A binder for this site on Peptidase M23 has to cover a chemically mixed surface. Charged and nonpolar side chains lie side by side along helices, while the neighbouring loops and strands expose backbone groups that need hydrogen-bond partners once water is displaced. The binder here is an antibody Fv. All its complexes are modelled, and all binding outcomes are predictions, not measurements.

Target sequence: MSSAEKTYMILIRLANENVTPKHLRENAPLIKAVIEKYSQKDCQLVFTSPDGSTFGWLLNTEQPLGKLKAALYGKTKDTDTSPLFNGDSFLGMELGKDFEGTGFSNGWTWLQHHQR

Starting design: VH: QVQLVESGGGVVRPGRSLRLSCAASGFTISSFAYNWVRQAPGKGLEWVAYIENDGDDKYYRDSVKGRFTISRDDSKNTLYLQMNSLRTEDTAVYYCARDWRPKPPSGGSSYGESVWGLGTTVTVSS VL: DIVMTQSPLSLSVTPGEPASISCRSSQSLVNDFELNLLDWYLQKPGHSPQLLIYLASNRASGVPDRFSGSGSGTEYTLKISRVEAEDVGVYYCMQSISTSYTFGQGTKLEIK

Predicted complex (target, then binder):
Amino acid sequence: MSSAEKTYMILIRLANENVTPKHLRENAPLIKAVIEKYSQKDCQLVFTSPDGSTFGWLLNTEQPLGKLKAALYGKTKDTDTSPLFNGDSFLGMELGKDFEGTGFSNGWTWLQHHQR
Amino acid sequence: QVQLVESGGGVVRPGRSLRLSCAASGFTISSFAYNWVRQAPGKGLEWVAYIENDGDDKYYRDSVKGRFTISRDDSKNTLYLQMNSLRTEDTAVYYCARDWRPKPPSGGSSYGESVWGLGTTVTVSS
Amino acid sequence: DIVMTQSPLSLSVTPGEPASISCRSSQSLVNDFELNLLDWYLQKPGHSPQLLIYLASNRASGVPDRFSGSGSGTEYTLKISRVEAEDVGVYYCMQSISTSYTFGQGTKLEIK
Repeated sequence: MSSAEKTYMILIRLANENVTPKHLRENAPLIKAVIEKYSQKDCQLVFTSPDGSTFGWLLNTEQPLGKLKAALYGKTKDTDTSPLFNGDSFLGMELGKDFEGTGFSNGWTWLQHHQR
Repeated sequence: QVQLVESGGGVVRPGRSLRLSCAASGFTISSFAYNWVRQAPGKGLEWVAYIENDGDDKYYRDSVKGRFTISRDDSKNTLYLQMNSLRTEDTAVYYCARDWRPKPPSGGSSYGESVWGLGTTVTVSS
Repeated sequence: DIVMTQSPLSLSVTPGEPASISCRSSQSLVNDFELNLLDWYLQKPGHSPQLLIYLASNRASGVPDRFSGSGSGTEYTLKISRVEAEDVGVYYCMQSISTSYTFGQGTKLEIK
């Protein structure tokens, strides 16, 4: 019952206090690793704001978004930190078939590749 | 008016110690990360040490590891650089600098603000 | 350590004319969010350094719009569209992608 693959867009906004040089070096890889694990690397970063506080991903997965969200806010096994902290925002939504865009060429190319 | 002021520089012989202070005014140091940067006479900038906004993560250039310690005392609103086993190549003006990406206490932002002290001079000579 | 190489090391510019300074890194400065962890600083004569550009292309607070930064990966450029007398000083790039931050050697800008 299953577990059909779905295409999602997620938006993450870091709290101002969490946008630090250390965070950009150390937590960015943790966030990416969780997204890649849940999508089996079938994912695409589509934008990052110039200050590094806000960024969006497209991903294809059979896993529910709630599990991805729980992994992003949960502590990792290899560190005493989580990819996202209290105060960071997450929004995810399943994409339908009707999409349009101007710019965002990586996202546009990825979405076209995932048309069915 | 947001300000950082260094002090504690001086002339010392090799092998001795100095503690530099960096006093903040107009803001609370606990919300930001900091660097110490030095500049030898007639030379370029050289990064020395970094301390994260919570004080737990500290990084040092290799040539000062084990000799220098960066720290902060939030109750005194002051950063420190403890410099032990000083060498002649440590001779420089030492600046403290607030990282340009501050951690605001309640959701405000000071992104892109440049806050550097005026520097304090350390001379290590025999 | 990541080596940061600036070019040129010195330049003389007629007031009102453009200037361009490049910075090359020995390794990519791009993080996993595709941000370039490269900043530019200016040290005016007799002053402490000041931030000009952060994350390769964002102007710091109070920096005039005649300053612009660009680049990605290992190659970065600071441009001044019309040099003014107050722009005299030494320009430095700095990387913060590693836990051992490094500056370029500096580029001295003078007025002809």

Binder residues carry H: or L: for the heavy or light chain, and target residues have no prefix. Numbering is sequential along each chain. At the outset, CDR-H2 faces Lys22 and Glu26, CDR-H3 runs from Asn16 to Pro21, and CDR-L3 holds Arg25. CDR-L1 spans the helix around Ala28 and the strands bearing Thr48 and Phe55, while CDR-L2 meets Pro50 and Asp51. Each variant is made from and compared with the working design, the best so far.

The first variant is L:Phe33→Ile in CDR-L1, where the ring lies against Ala28, Ile31 and Phe55 and the backbone hydrogen-bonds to Thr48. Bearing this substitution, the binder is predicted to bind with about the same strength. Isoleucine keeps the backbone bond and trades Ile31 for contact with Thr48, while H:Glu52 loses its hydrogen bond to Thr20. An aromatic ring seems dispensable, but the working design stays unchanged.

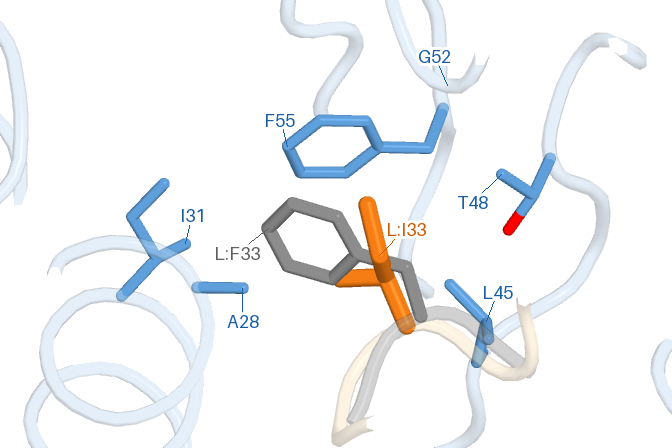
L:Phe33→Ile is shown with the old side chain gray, the new one orange, and target residues including Ala28, Ile31, Thr48 and Phe55 blue. Here and below, any dashes link polar atoms that lie close in one sampled model; only those that persist from model to model count as bonds in the text.

H:Asp56→Thr in CDR-H2 comes paired with L:Ser96→Thr in CDR-L3. The aspartate has no stable target contact, and the serine's backbone hydrogen-bonds to Arg25. After both substitutions, predicted affinity is about the same, and neither is kept. L:Thr96 preserves the bond and reaches Pro21. H:Tyr50 and H:Tyr59 meet Lys22, but H:Asp57 nears the like-charged Glu26, possibly offsetting the added contact.

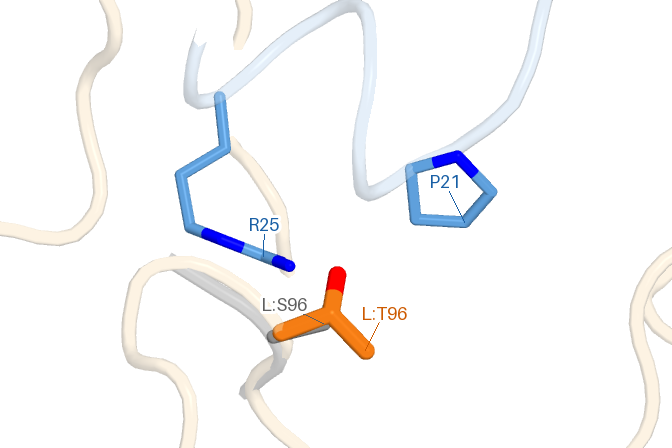
L:Ser96→Thr is shown with Pro21 and Arg25.

L:Ser96→Thr alone isolates the change beside Arg25. In a word, the prediction is neutral, so serine stays. Threonine again touches Pro21 and retains the Arg25 bond, probably because a backbone interaction can tolerate an extra methyl group on the side chain.

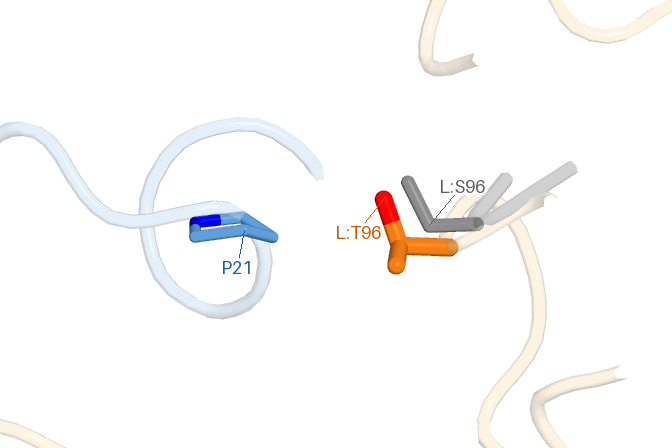
L:Ser96→Thr is shown beside Pro21.

Next come H:Asp99→Glu, at a CDR-H3 residue resting against Pro21, and L:Thr99→Ser, at a CDR-L3 residue grazing Arg25. For this pair, predicted binding is higher, and both enter the working design. Their own contacts are essentially unchanged. Elsewhere, H:Glu52 exchanges its Thr20 hydrogen bond for a salt bridge to Lys22, H:Tyr50 meets that lysine, and H:Asp57 approaches Glu26. Better pairing around Lys22 may explain the gain, but neither substitution can be credited alone.

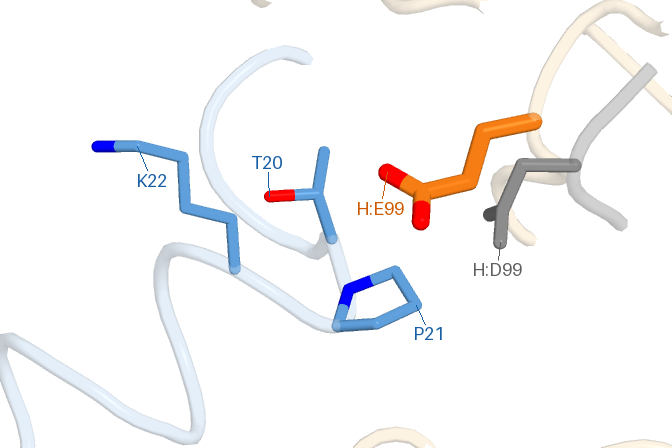
H:Asp99→Glu is shown with Thr20, Pro21 and Lys22.

H:Arg101→Glu and H:Pro102→Trp alter neighbours in CDR-H3. The arginine now lies along Glu17 and Thr20, while the proline touches Val19 and Asp51 and bonds through its backbone to Asn16. Bearing both, the binder is expected to bind about as strongly, and neither is retained. Tryptophan contacts Asn16, Val19, Asp51 and Ser53, hydrogen-bonds to Asp51 and pairs backbone to backbone with Val19. Glutamate only skims the surface, so gains and losses may cancel.

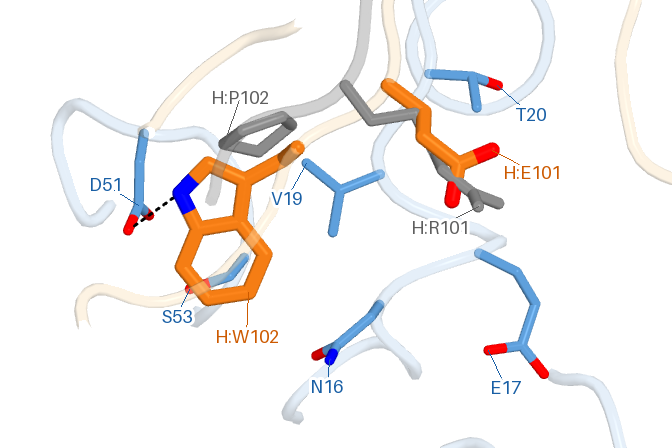
H:Arg101→Glu and H:Pro102→Trp are shown with Asn16, Glu17, Val19, Thr20, Asp51 and Ser53.

Further along CDR-H3, H:Pro104→Asn replaces a proline that leans on Asn16. After this substitution, computed affinity is about the same, and proline stays. Asparagine makes the same contact, suggesting that the rigid ring is not essential.

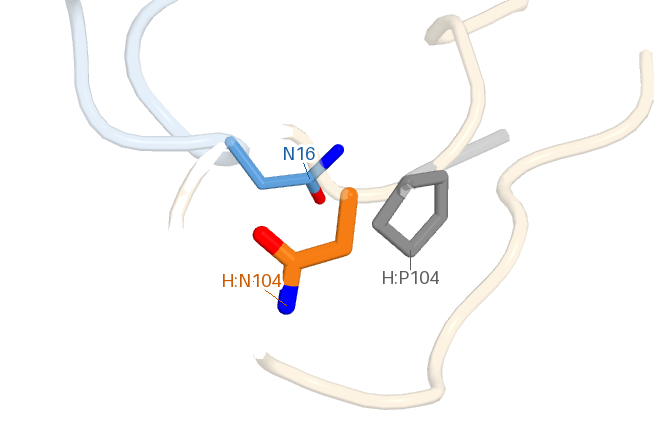
H:Pro104→Asn is shown beside Asn16.

H:Arg101→Lys with H:Pro104→Tyr changes both the residue against Glu17 and Thr20 and the one against Asn16. Put in a word, the predicted result is worse, and the pair is dropped. Lysine keeps the arginine's partners, and tyrosine adds contact with Ala15 and a hydrogen bond to the Asn16 backbone. These contacts do not explain the loss.

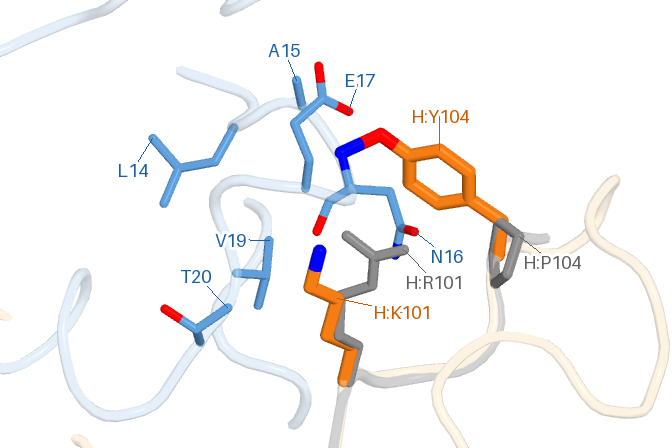
H:Arg101→Lys and H:Pro104→Tyr are shown with Ala15, Asn16, Glu17 and Thr20.

In CDR-L2, L:Leu55→Lys replaces a leucine seated against Leu24 and Asp51. For this substitution, predicted binding is far lower, so leucine stays. Lysine only brushes Leu24 and Pro50 and forms no salt bridge with Asp51. The heavy chain gains hydrogen bonds but loses the bridge from H:Glu52 to Lys22. The likely cost is exchanging a fitted nonpolar side chain for an unpaired charge.

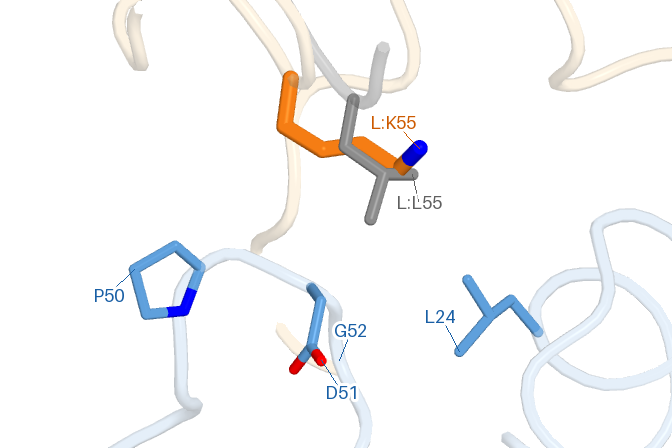
L:Leu55→Lys is shown with Leu24, Pro50, Asp51 and Gly52.

L:Asn58→Tyr, also in CDR-L2, replaces an amide that touches Pro50 and hydrogen-bonds to its backbone. Bearing tyrosine, the binder is predicted to bind much less strongly, and asparagine remains. The ring still touches Pro50, but the hydrogen bond is gone, as are the L:Leu55 contact with Leu24 and the H:Pro102 bond to Asn16. This loop appears to need a short, well-placed donor.

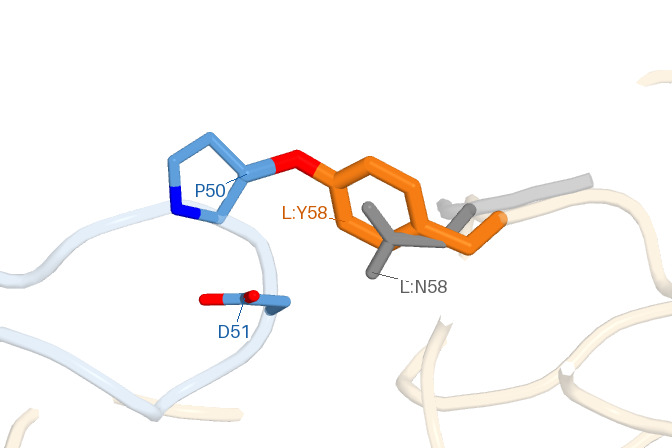
L:Asn58→Tyr is shown with Pro50 and Asp51.

H:Arg101→Ser shortens the side chain lying along Glu17 and Thr20. After the change, modelled affinity is about the same, and serine is not adopted. It makes only glancing contact with Asn16, Val19 and Thr20, and H:Pro102 loses its Asn16 bond. The arginine's contacts therefore seem to contribute little.

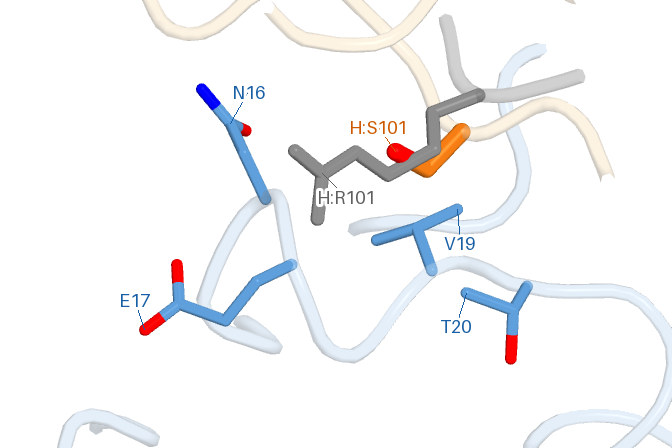
H:Arg101→Ser is shown with Asn16, Glu17, Val19 and Thr20.

L:Asn31→Ser and L:Asp32→Leu come together in CDR-L1. The asparagine hydrogen-bonds to the Leu24 backbone, and the aspartate sits against Ala28, Pro29 and Lys32. For this pair, computed binding is far lower, and both are discarded. Serine has no lasting contact, while leucine keeps Pro29 and Lys32 but loses Ala28. The missing hydrogen bond, the removal of an acid near Lys32, or both could be responsible.

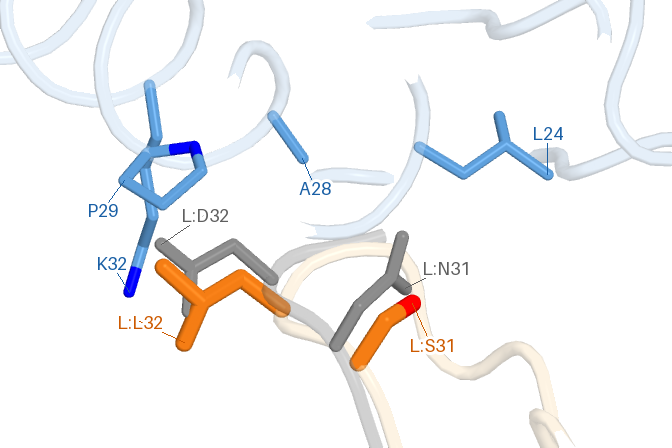
L:Asn31→Ser and L:Asp32→Leu are shown with Leu24, Ala28, Pro29 and Lys32.

L:Asp32→Ile changes the same aspartate, now alongside H:Tyr111→Pro at a CDR-H3 residue that grazes Asn16. The one-word prediction is worse, so neither is carried forward. Isoleucine keeps the aspartate's neighbours, proline has no stable contact, and L:Asn58 no longer rests against Pro50. Losing the charge or reshaping CDR-H3 could each matter, and this variant cannot separate them.

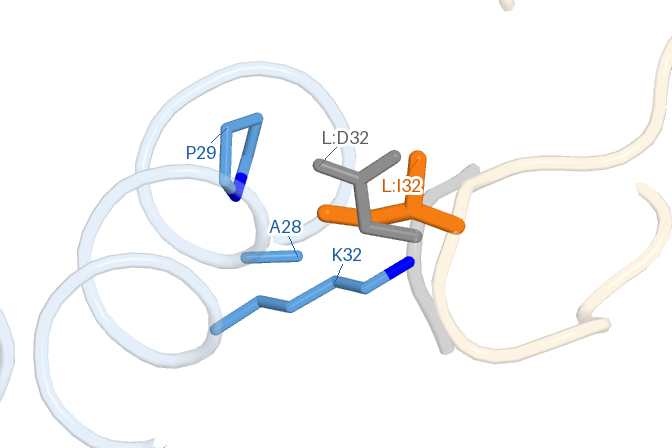
L:Asp32→Ile is shown with Ala28, Pro29 and Lys32.

L:Phe33→Ile returns on the current working design, where the ring touches Trp57 as well as Ala28, Ile31 and Phe55. Bearing this substitution, the binder is predicted to bind more strongly, and isoleucine is carried forward. It contacts Ala28, Thr48 and Phe55 and keeps the backbone bond to Thr48, just as when the prediction was neutral. Its own contacts thus do not explain the difference. Context may, since H:Glu52 now has no Thr20 bond to lose.

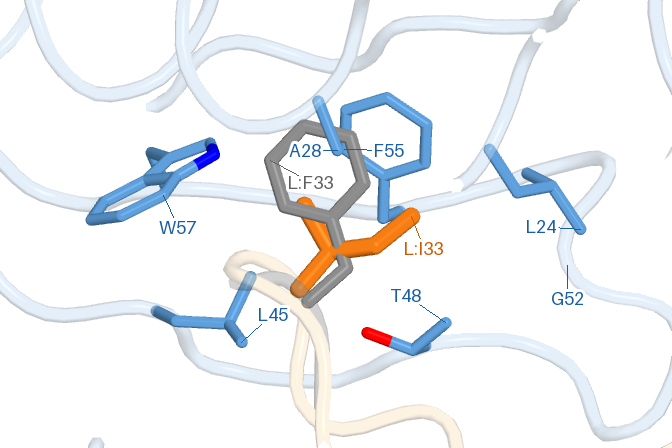
L:Phe33→Ile is shown with Ala28, Thr48, Phe55 and Trp57.

In CDR-H3, H:Trp100→Val replaces an indole that rests on Pro21. After this substitution, predicted affinity is lower, and tryptophan stays. Valine makes no persistent contact, and L:Tyr101 loses its hydrogen bond to Arg25, although H:Arg101 gains one to the Asn16 backbone. Aromatic faces pair well with proline rings, and valine is probably too short to reach.

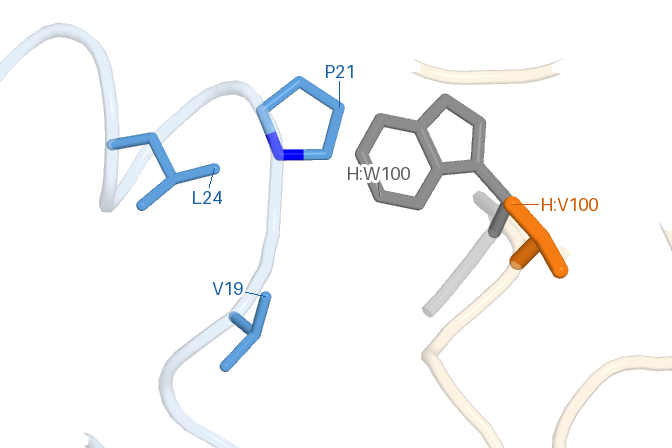
H:Trp100→Val is shown with Val19, Pro21 and Leu24.

L:Leu55→Lys is repeated with L:Ile33 in place and the leucine still against Leu24 and Asp51. For this variant, predicted binding is again far lower, and it is set aside. Lysine once more merely skims Leu24 and Pro50, and the bridge from H:Glu52 to Lys22 disappears. Agreement across both backgrounds suggests a local preference for leucine's nonpolar fit.

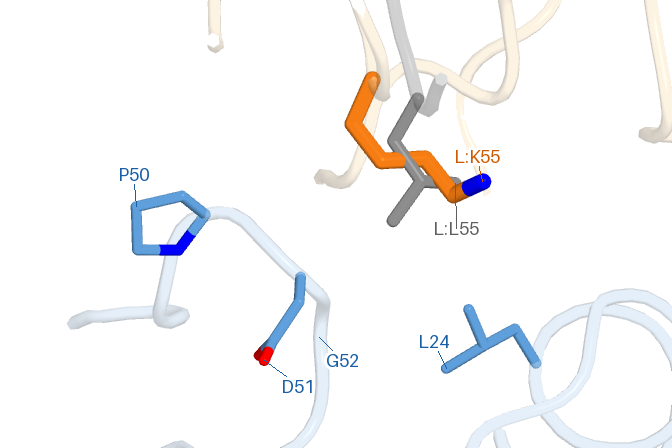
L:Leu55→Lys is shown beside Leu24 and the loop from Pro50 to Gly52.

H:Pro102→Leu replaces the proline that touches Val19 and Asp51 and bonds to Asn16. In a word, the prediction is better, and leucine joins the working design. It lies against Asn16, Val19 and Asp51 and forms a backbone-to-backbone hydrogen bond with Val19. H:Trp100 also reaches Val19, and H:Lys103 and H:Ser110 bond to Asn16, though H:Tyr59 leaves Lys22. Leucine supplies the backbone NH that proline lacks, which plausibly helps. Tryptophan makes the same pairing without a predicted gain when combined with H:Glu101, so side-chain fit or the neighbouring residue probably matters too.

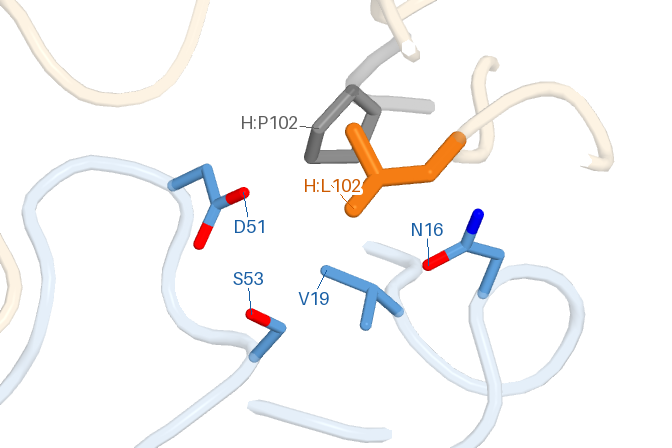
H:Pro102→Leu is shown with Asn16, Val19, Asp51 and Ser53.

L:Asn31→Phe changes, on its own, the amide bonded to the Leu24 backbone. Bearing phenylalanine, the binder is expected to bind less strongly, so asparagine stays. The ring spreads over Leu24, Arg25, Ala28 and Pro29, and L:Asp32 gains a salt bridge to Lys32. However, the Leu24 hydrogen bond is lost, along with that from H:Ser110 to Asn16. Broader contact apparently cannot replace the bond to Leu24, which serine also fails to make.

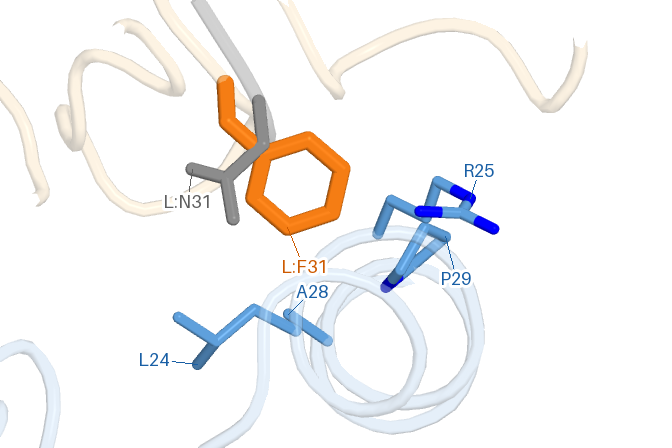
L:Asn31→Phe is shown with Leu24, Arg25, Ala28 and Pro29.

The best design overall carries H:Asp99→Glu, H:Pro102→Leu, L:Phe33→Ile and L:Thr99→Ser. It is predicted to bind far better than the starting design, and its interface is modelled with confidence.

Final design: VH: QVQLVESGGGVVRPGRSLRLSCAASGFTISSFAYNWVRQAPGKGLEWVAYIENDGDDKYYRDSVKGRFTISRDDSKNTLYLQMNSLRTEDTAVYYCAREWRLKPPSGGSSYGESVWGLGTTVTVSS VL: DIVMTQSPLSLSVTPGEPASISCRSSQSLVNDIELNLLDWYLQKPGHSPQLLIYLASNRASGVPDRFSGSGSGTEYTLKISRVEAEDVGVYYCMQSISSSYTFGQGTKLEIK

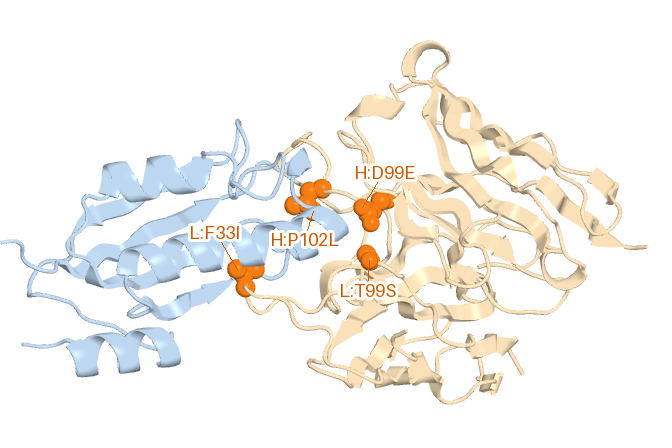
The whole final complex is shown with the target pale blue, the binder pale orange, and side chains that differ from the start as orange spheres.

For this target, the predictions favor short amides at L:31 and L:58, which hydrogen-bond to the backbone of Leu24 and Pro50. They favor aliphatic side chains nearby: leucine at L:55 against Leu24 and Asp51, leucine at H:102 with its backbone paired to Val19, and, depending on context, isoleucine at L:33 against Ala28 and Phe55. Pro21 is better served by tryptophan than valine at H:100, while H:Glu99 and L:Ser99 are supported only as a pair. In the final model, the acids H:Glu52 and H:Asp57 pair with Lys22, and L:Ser96 and L:Tyr101 hold Arg25.

H:101 and H:104 each tolerate a small polar replacement, though lysine and tyrosine there together lower predicted binding. The predictions argue against lysine at L:55, against aromatic rings in place of the backbone-binding amides and, less certainly, against nonpolar replacements for L:Asp32 beside Lys32.